# Minibinder substitutions against a Planctomycetota acylphosphatase

The target is an acylphosphatase from Planctomycetota, a member of a family of small enzymes that hydrolyze acyl phosphates.

Target sequence, possibly one domain of the protein: MVNSKLEKTAKHIIFIGRVQGIGFRFTALNIANRCQLTGLVRNLSDGSVEMIANGYPDDIDDCVRDIKESFAGYIRETRIEEITPKTEYKDFKITF

Starting binder, 67 residues: MRRLTAREARRIFRRSLRAIYAEIRRNGLEGDPEARKELRDLTRDFLEFMKDLGEDEGEDDEAALAA

In silico complex, binder last:
């Protein structure tokens, strides 16, 4: 493998702000599908939104950027952590 | 390669709603405030997404949504 863009990874992402009840999870799902990602998105009890995204690093970065652009002014903080990819994600889902 | 159509978004919403209702019934949570909030929030997320999708679709082509 000559290019790290060809290695799939996973990221655990927390969007913090006024992010619940504004269409966030469905928009995130739409963007994640366009970026060919698998994983999940869900609301957390503290008011934030959690996303697990599996895919190529550039695709994950593009997805996060597009989400932040779509919800500019609503997201106050985004926390991102690399995690071990799970091979069992077959699609991108909204979960609870 | 997949883009959500209005039809796919509705299907996902119905499936998610059905799954939440099933969990609520299984656990006896029909009156629980947090369960009610989740149902409300999922519905608001869907409706806000559909509004946004309609704005973009209004410029592109309604026929692309009829698939």
């Amino acid at each position: 493998m000559v290019n790290s863009k060809l290695e799939k990874t996973a990221k655990h992402i927390i969007f913090i702000g006024r992010v619940q009840g504004i269409g966030f999870r469905f928009t995130a799902l739409n963007i994640a599908n366009r970026c060919q990602l698998t994983g999940l998105v869900r609301n957390l009890s503290d008011g934030s939104v959690e996303m697990i995204a599996n895919g190529y690093p550039d695709d994950i970065d593009d997805c996060v950027r597009d989400i932040k652009e779509s919800f500019a002014g609503y997201i106050r903080e985004t926390r991102i952590e690399e995690i071990t990819p799970k091979t069992e994600y077959k699609d991108f889902k909204i979960t609870f | 390669m997949r883009r959500l159509t209005a039809r796919e978004a509705r299907r996902i919403f119905r499936r998610s709603l059905r799954a939440i209702y099933a969990e609520i019934r299984r656990n006896g949570l029909e009156g629980d405030p947090e369960a009610r909030k989740e149902l409300r929030d999922l519905t608001r997320d869907f409706l806000e997404f559909m509004k946004d999708l309609g704005e973009d679709e209004g410029e592109d082509d309604e026929a692309a949504l009829a698939a």

The site on the target includes a glycine-rich loop from Gln20 to Gly23, the following helix from Phe24 to Arg34, the strand residues Asn43 and Ile94, and the C-terminal Phe96. The binder faces it with an N-terminal loop and two helices.

All structures and effects on binding described here come from computation, with no experimental measurement behind them. A script chooses the substitutions, and each candidate is built from and compared with the incumbent, the best design so far.

## The helices near the target's C terminus

A19F is predicted to bind more weakly than the starting design. The binder's Ala19, in helix 1, has no lasting contact with the target, and with phenylalanine there the complex cannot be modelled reliably. A large aromatic ring may be hard to accommodate at this edge, though no contacts are available to confirm that.

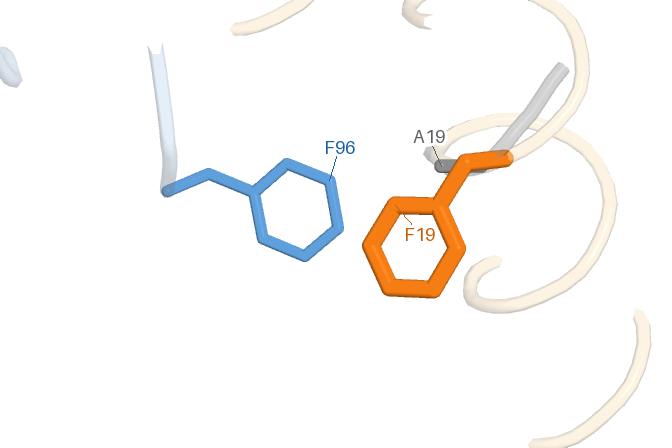
A19F laid onto the earlier pose near the target's Phe96, with the old side chain in gray, the new one in orange and target residues in blue. Each close-up shows one of several predicted models, with close polar atoms joined by dashes; a bond that most other predictions lack is treated as absent in the text.

E38I underperforms in silico. In helix 2, the binder's Glu38 forms a salt bridge with the target's Arg25 and rests against its Phe96, while the isoleucine variant has no dependable binding mode. This spot may suit a long, flexible, polar side chain better than a branched hydrophobic one.

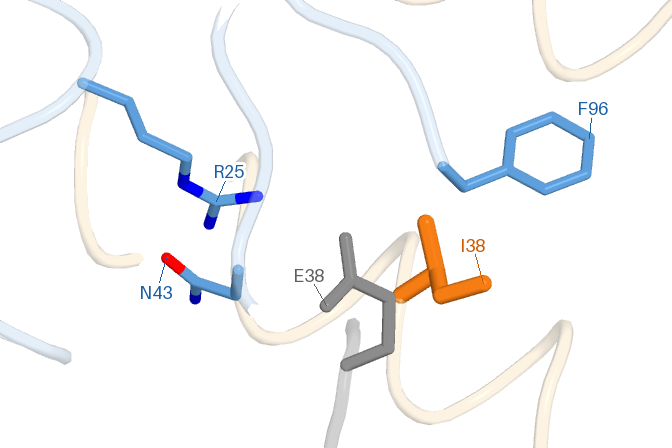
E38I with the target's Arg25, Asn43 and Phe96.

For A19E, the predicted effect is positive. Where alanine made no steady contact, the binder's Glu19 grazes the target's Lys93. A negative charge near that lysine could help, although no salt bridge appears and so light a touch is only a partial explanation. This candidate becomes the incumbent.

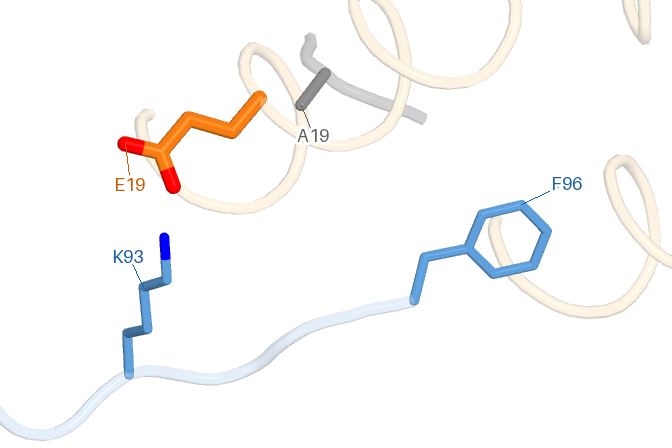
A19E with the target's Lys93 and Phe96.

## The N-terminal loop and the middle of helix 2

M1R+D41L is expected to enhance affinity. At the start of the binder, Arg1 keeps methionine's contact with the target's Arg34 and adds a salt bridge to its Asp66. In helix 2, Leu41 retains the backbone hydrogen bond that aspartate made to the target's Arg25, an interaction that does not need an acidic side chain at 41. The binder's Ile20 also gains contact with the target's Thr95. The new charge pair is a plausible contributor, but neither substitution is tested alone. Both are carried forward.

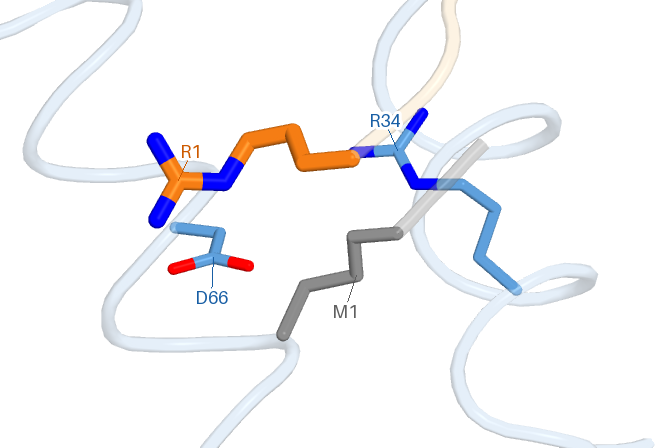
M1R with the target's Arg34 and Asp66, the old binder laid onto the new pose.

D45M is predicted to bind far more weakly. The binder's Asp45, in helix 2, hydrogen-bonds to the target backbone at Gly21, Ile22, Gly23 and Arg25, forms a salt bridge with Arg25, and lies against Gly23 and Phe26. Backbone amides gathered in a loop beside an arginine make a classic anion-binding site. Methionine has no charged group to offer it, which probably explains why the variant cannot be placed with confidence.

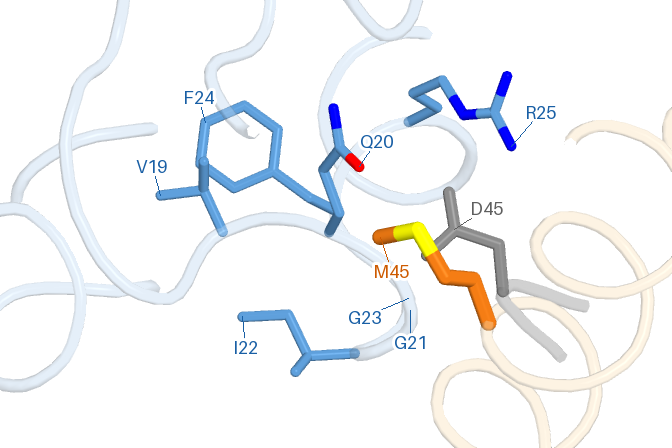
D45M laid onto the earlier pose, with target residues Val19 through Arg25.

## Around Phe96 and the glycine-rich loop

I20L+L47R outperforms the incumbent in silico and replaces it. In binder helix 1, Leu20 stays against the target's Phe96 but gives up isoleucine's contact with Thr95. Position 47, in helix 2, has no steady target contact as either leucine or arginine.

Elsewhere, the binder's Leu41 now meets the target's Gln20, and its Leu42 reaches Phe96. The binder's Ile24 and Ala35 lose contact with Phe96, and its Arg15 loses a salt bridge to the target's Asp91. The packing around the terminal ring seems to rearrange, but these mixed changes do not show which substitution helps.

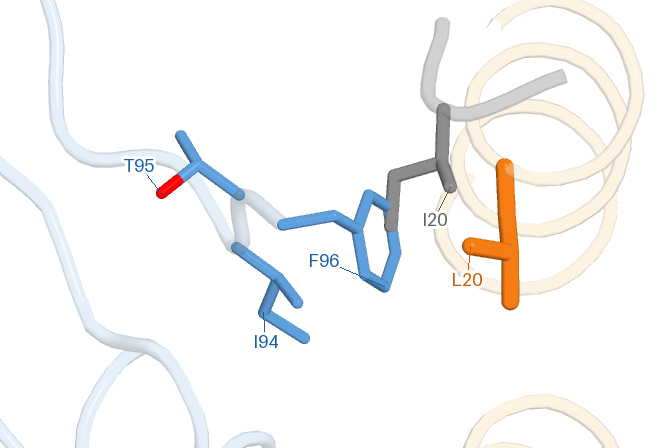
I20L with the target's Ile94, Thr95 and Phe96.

S16A+R44S leaves predicted binding about the same. The binder's Ser16, in helix 1, only brushes the target's Ile94 and Phe96, whereas Ala16 settles against Phe96. In helix 2, Ser44 keeps arginine's contact with the target's Gly21 and adds a hydrogen bond to that residue's backbone. The added interactions bring no clear net gain, so the incumbent stays.

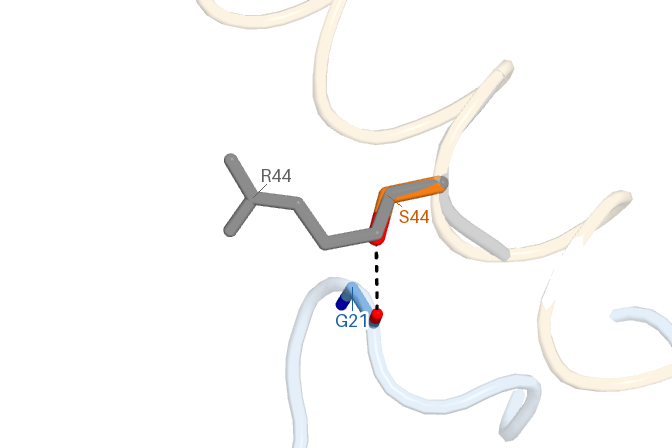
R44S with the target's Gly21.

With R44L+D45N, the predicted effect is strongly negative. The binder's Arg44 normally lies against the target's Gly21, next to the hydrogen-bond network of Asp45, and the variant gives no trustworthy pose. Asparagine is close to aspartate in shape, but it is neutral and replaces an accepting oxygen with a donor group. That should fit poorly among backbone amides, although Leu44 may share the blame.

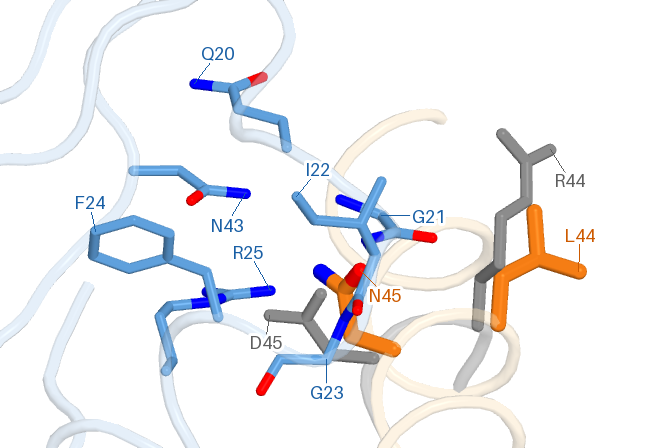
R44L+D45N laid onto the earlier pose, with the target's Gln20 through Arg25 and Asn43.

R3H+D45M is expected to reduce affinity sharply. In the incumbent, the binder's loop residue Arg3 has only glancing contact with the target's Asn30 and Arg34. The variant has no reliable placement. D45M already causes a large predicted loss alone, so all this shows about His3 is that it does not compensate.

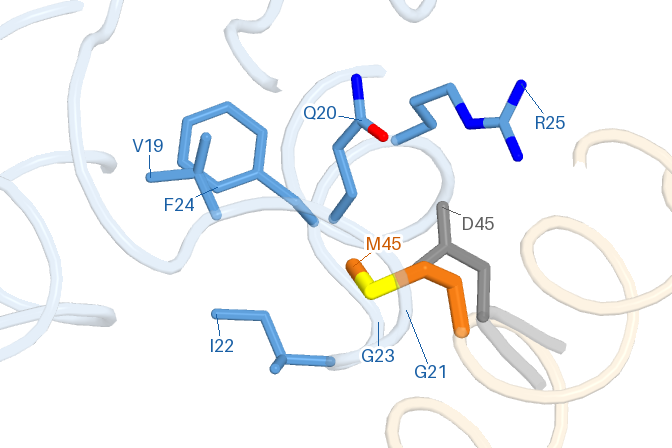
D45M laid onto the earlier pose beside the target's Val19 through Arg25.

## The surfaces facing Phe96, Phe26 and Asn30

E38W+L42V underperforms by a wide margin in silico. It replaces the binder's Glu38, which meets the target's Arg25 and Phe96, and its Leu42, which touches both Phe26 and Phe96. No convincing complex emerges. Tryptophan may crowd the first position, while the shorter valine, which is also less favorable in helices, may fail to span the two rings. Their effects cannot be separated.

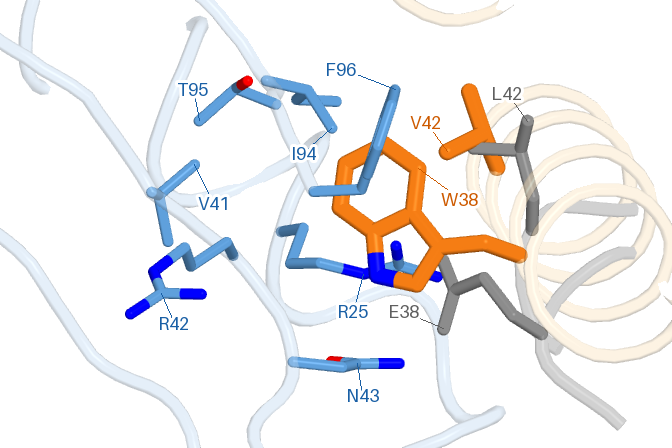
E38W+L42V with target residues including Arg25, Asn43, Ile94 and Phe96.

E19Q+E23A is predicted to bind much more weakly. In helix 1, the binder's Gln19 skims the target's Ile94 and Phe96 just as Glu19 does in the incumbent. Ala23 loses the faint contact that glutamate had with Phe96, and the binder's Asp45 gains packing against the target's Arg25. Such small shifts do not explain so large a loss. Removing two negative charges might alter longer-range electrostatics or the stability of the helix.

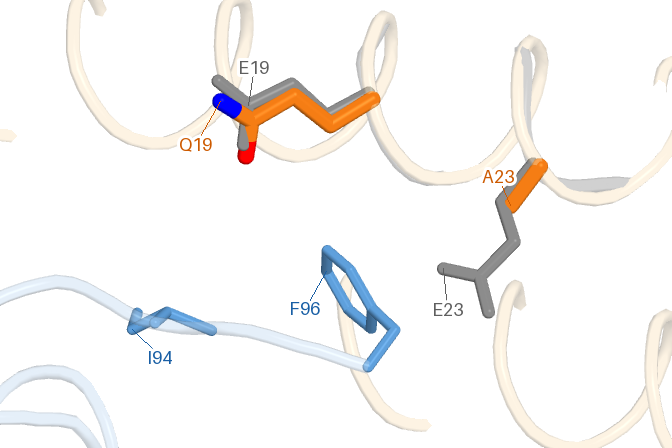
E19Q+E23A with the target's Ile94 and Phe96.

The predicted effect of L4I+F46Y is negative. In the binder's loop, Ile4 preserves leucine's backbone hydrogen bond and packing with the target's Asn30. In helix 2, Tyr46 lies against the target's Phe26 as phenylalanine did. With the same partners throughout, the contacts leave the result unexplained. Branching nearer the backbone at 4, or a hydroxyl in nonpolar surroundings at 46, could be responsible.

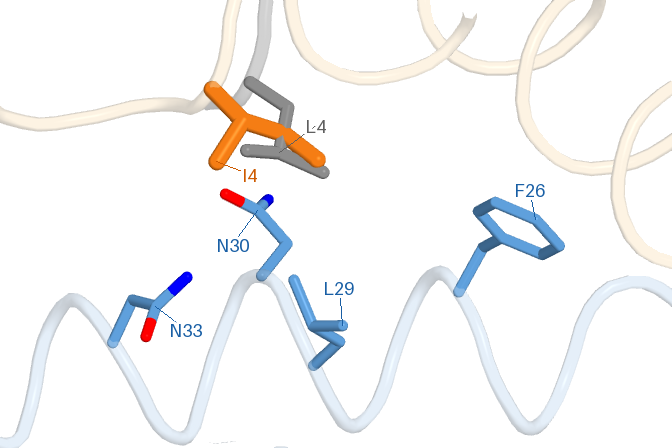
L4I with the target's Phe26, Leu29, Asn30 and Asn33.

E38K+D60A performs about as well as the incumbent in silico, without displacing it. The binder's Lys38 loses the salt bridge to the target's Arg25 and keeps only a light touch on Phe96. Loop position 60 has no steady target contact before or after. Meanwhile, the binder's Leu41 trades its contact with the target's Gln20 for a backbone hydrogen bond to Arg25.

The salt bridge at 38 therefore looks dispensable, at least in this pairing. Lysine and glutamate are both long, flexible and polar, which may be what sets them apart from isoleucine and tryptophan here.

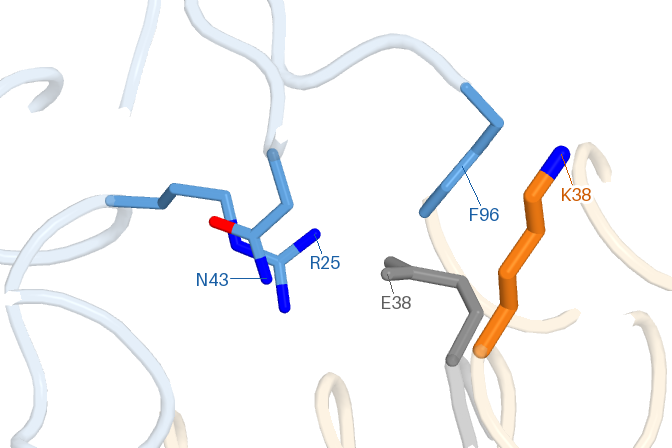
E38K with the target's Arg25, Asn43 and Phe96.

S16E+R44F is expected to reduce affinity greatly. The binder's Glu16 presses against the target's Ile94, where serine only grazed Ile94 and Phe96. Phe44 keeps arginine's contact with the target's Gly21. A carboxylate beside a hydrophobic side chain could be costly, as could a rigid ring against a polar loop backbone, but the contacts do not single out either cause.

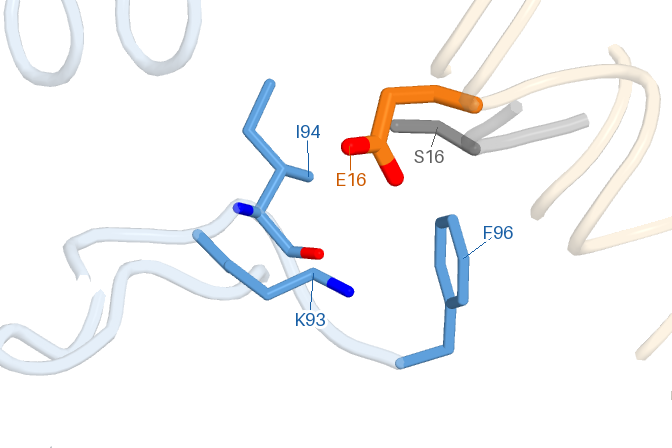
S16E with the target's Lys93, Ile94 and Phe96.

## Along helix 2 and the N-terminal loop

E38L+D45S is predicted to bind far more weakly. It removes both of the binder's salt bridges to the target's Arg25, and the complex cannot be modelled with confidence. Serine can hydrogen-bond, but it is short and neutral, so it is unlikely to reproduce the network of Asp45. Leucine also puts a branched hydrophobic side chain at 38, so either substitution could contribute.

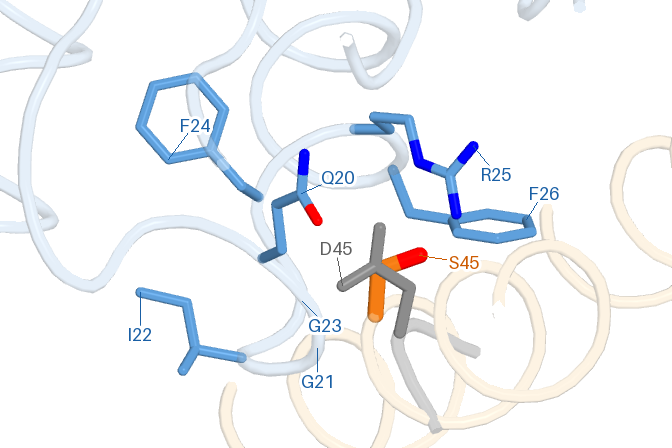
D45S laid onto the earlier pose, with the target's Gln20 through Phe26.

For R3P, the predicted effect is neutral. The binder's Pro3 brushes the target's Asn30 and Arg34, as arginine does. This loop position apparently needs neither a positive charge nor a long side chain, and it accepts proline's backbone restriction. The incumbent is kept.

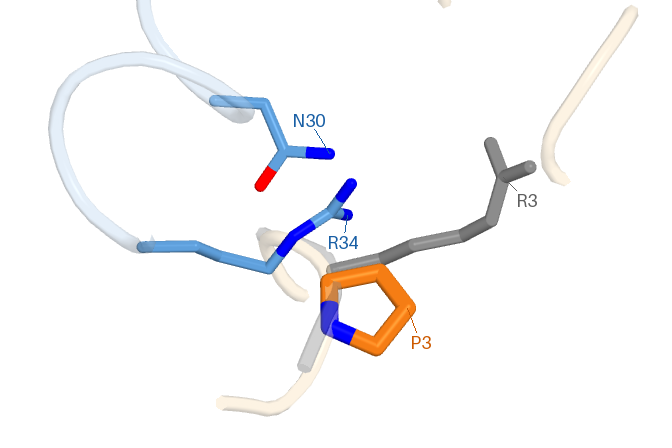
R3P with the target's Asn30 and Arg34.

R2G+E48A is expected to leave affinity essentially unchanged. The binder's Arg2 makes a backbone hydrogen bond to the target's Arg34, which gives way to faint contacts between Gly2 and the target's Asn30 and Arg34. In helix 2, Ala48 still touches the target's Ile22, suggesting that this contact does not need glutamate's carboxylate. The binder's Asp45 also gains packing against the target's Arg25. Neither substitution is carried forward.

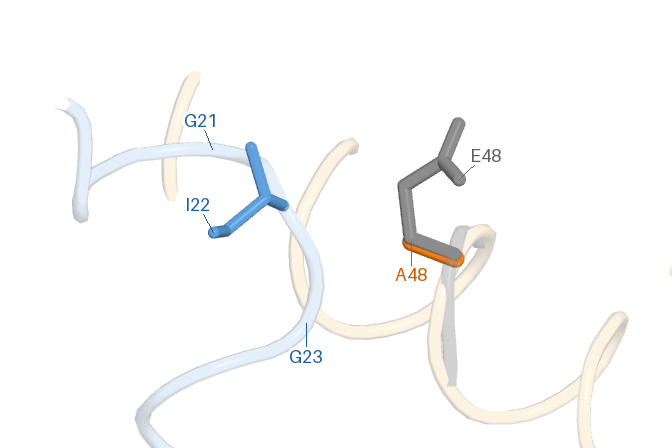
E48A with the target's Gly21, Ile22 and Gly23.

L20R+D45T badly underperforms in silico. It puts a charged side chain where the binder's Leu20 meets the target's Phe96, and a short, neutral, branched one where Asp45 engages the glycine-rich loop. No credible pose remains. The loss agrees with every other replacement of Asp45, so the effect of Arg20 itself is unknown.

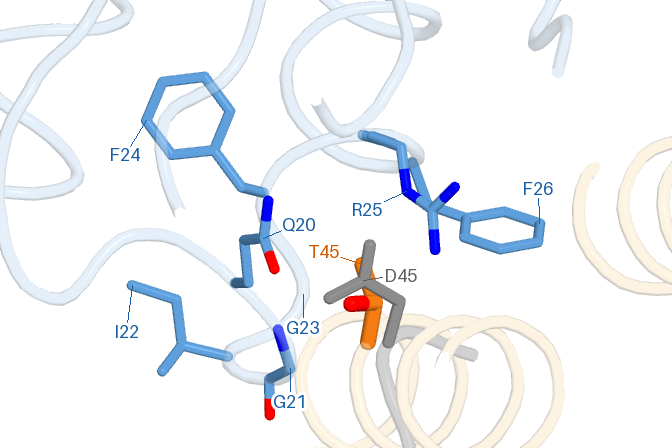
D45T laid onto the earlier pose, with the target's Gln20 through Phe26.

## The interface as a whole

The best design carries M1R+A19E+I20L+D41L+L47R. It is predicted to bind far more tightly than the starting design, and its interface is modelled with confidence.

Final sequence: RRRLTAREARRIFRRSLRELYAEIRRNGLEGDPEARKELRLLTRDFREFMKDLGEDEGEDDEAALAA

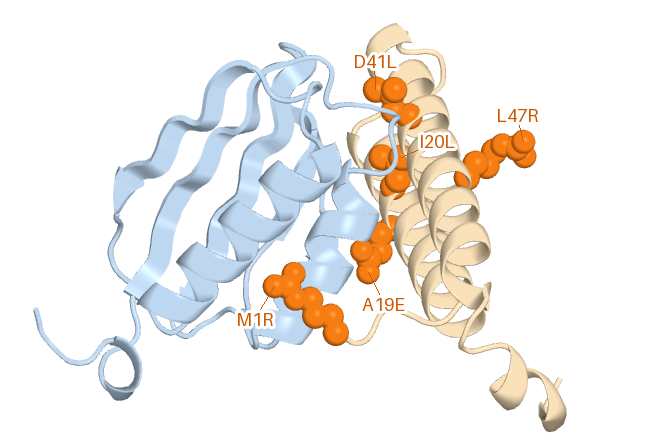
The whole final complex, with the target in pale blue, the binder in pale orange and the side chains that differ from the start as orange spheres.

The predictions favor, above all, an aspartate at binder position 45, where it meets the backbone of the target's glycine-rich loop and the charge of Arg25. Every candidate that replaces it suffers a large predicted loss, though only methionine is tested alone and glutamate is not tried.

Around that anchor, the favored design presents a nonpolar surface. The binder's Ile12, Phe13, Leu42, Phe46 and Phe49 surround the target's Phe26, while Leu20 and Leu42 meet Phe96. The binder's Leu41 touches the target's Gln20, and Leu4 holds Asn30 through packing and a backbone hydrogen bond. Several of these positions are never varied, so their importance is inferred from the model. Arg1 and Arg47 each arrive with another substitution and have no steady target contact in the final model, leaving their own value uncertain.

At the binder's edges, the predictions favor glutamate at 19 and a long, polar side chain of either charge at 38. Position 3 accepts proline, and small residues are tolerated in the pairs tested at 2 and 48 and at 16 and 44. They argue against phenylalanine at 19, isoleucine at 38 and, on evidence from paired substitutions only, other hydrophobic residues at 38, neutralizing both 19 and 23, glutamate at 16 with phenylalanine at 44, and isoleucine at 4 with tyrosine at 46. The change most consistently disfavored is taking the carboxylate away from position 45.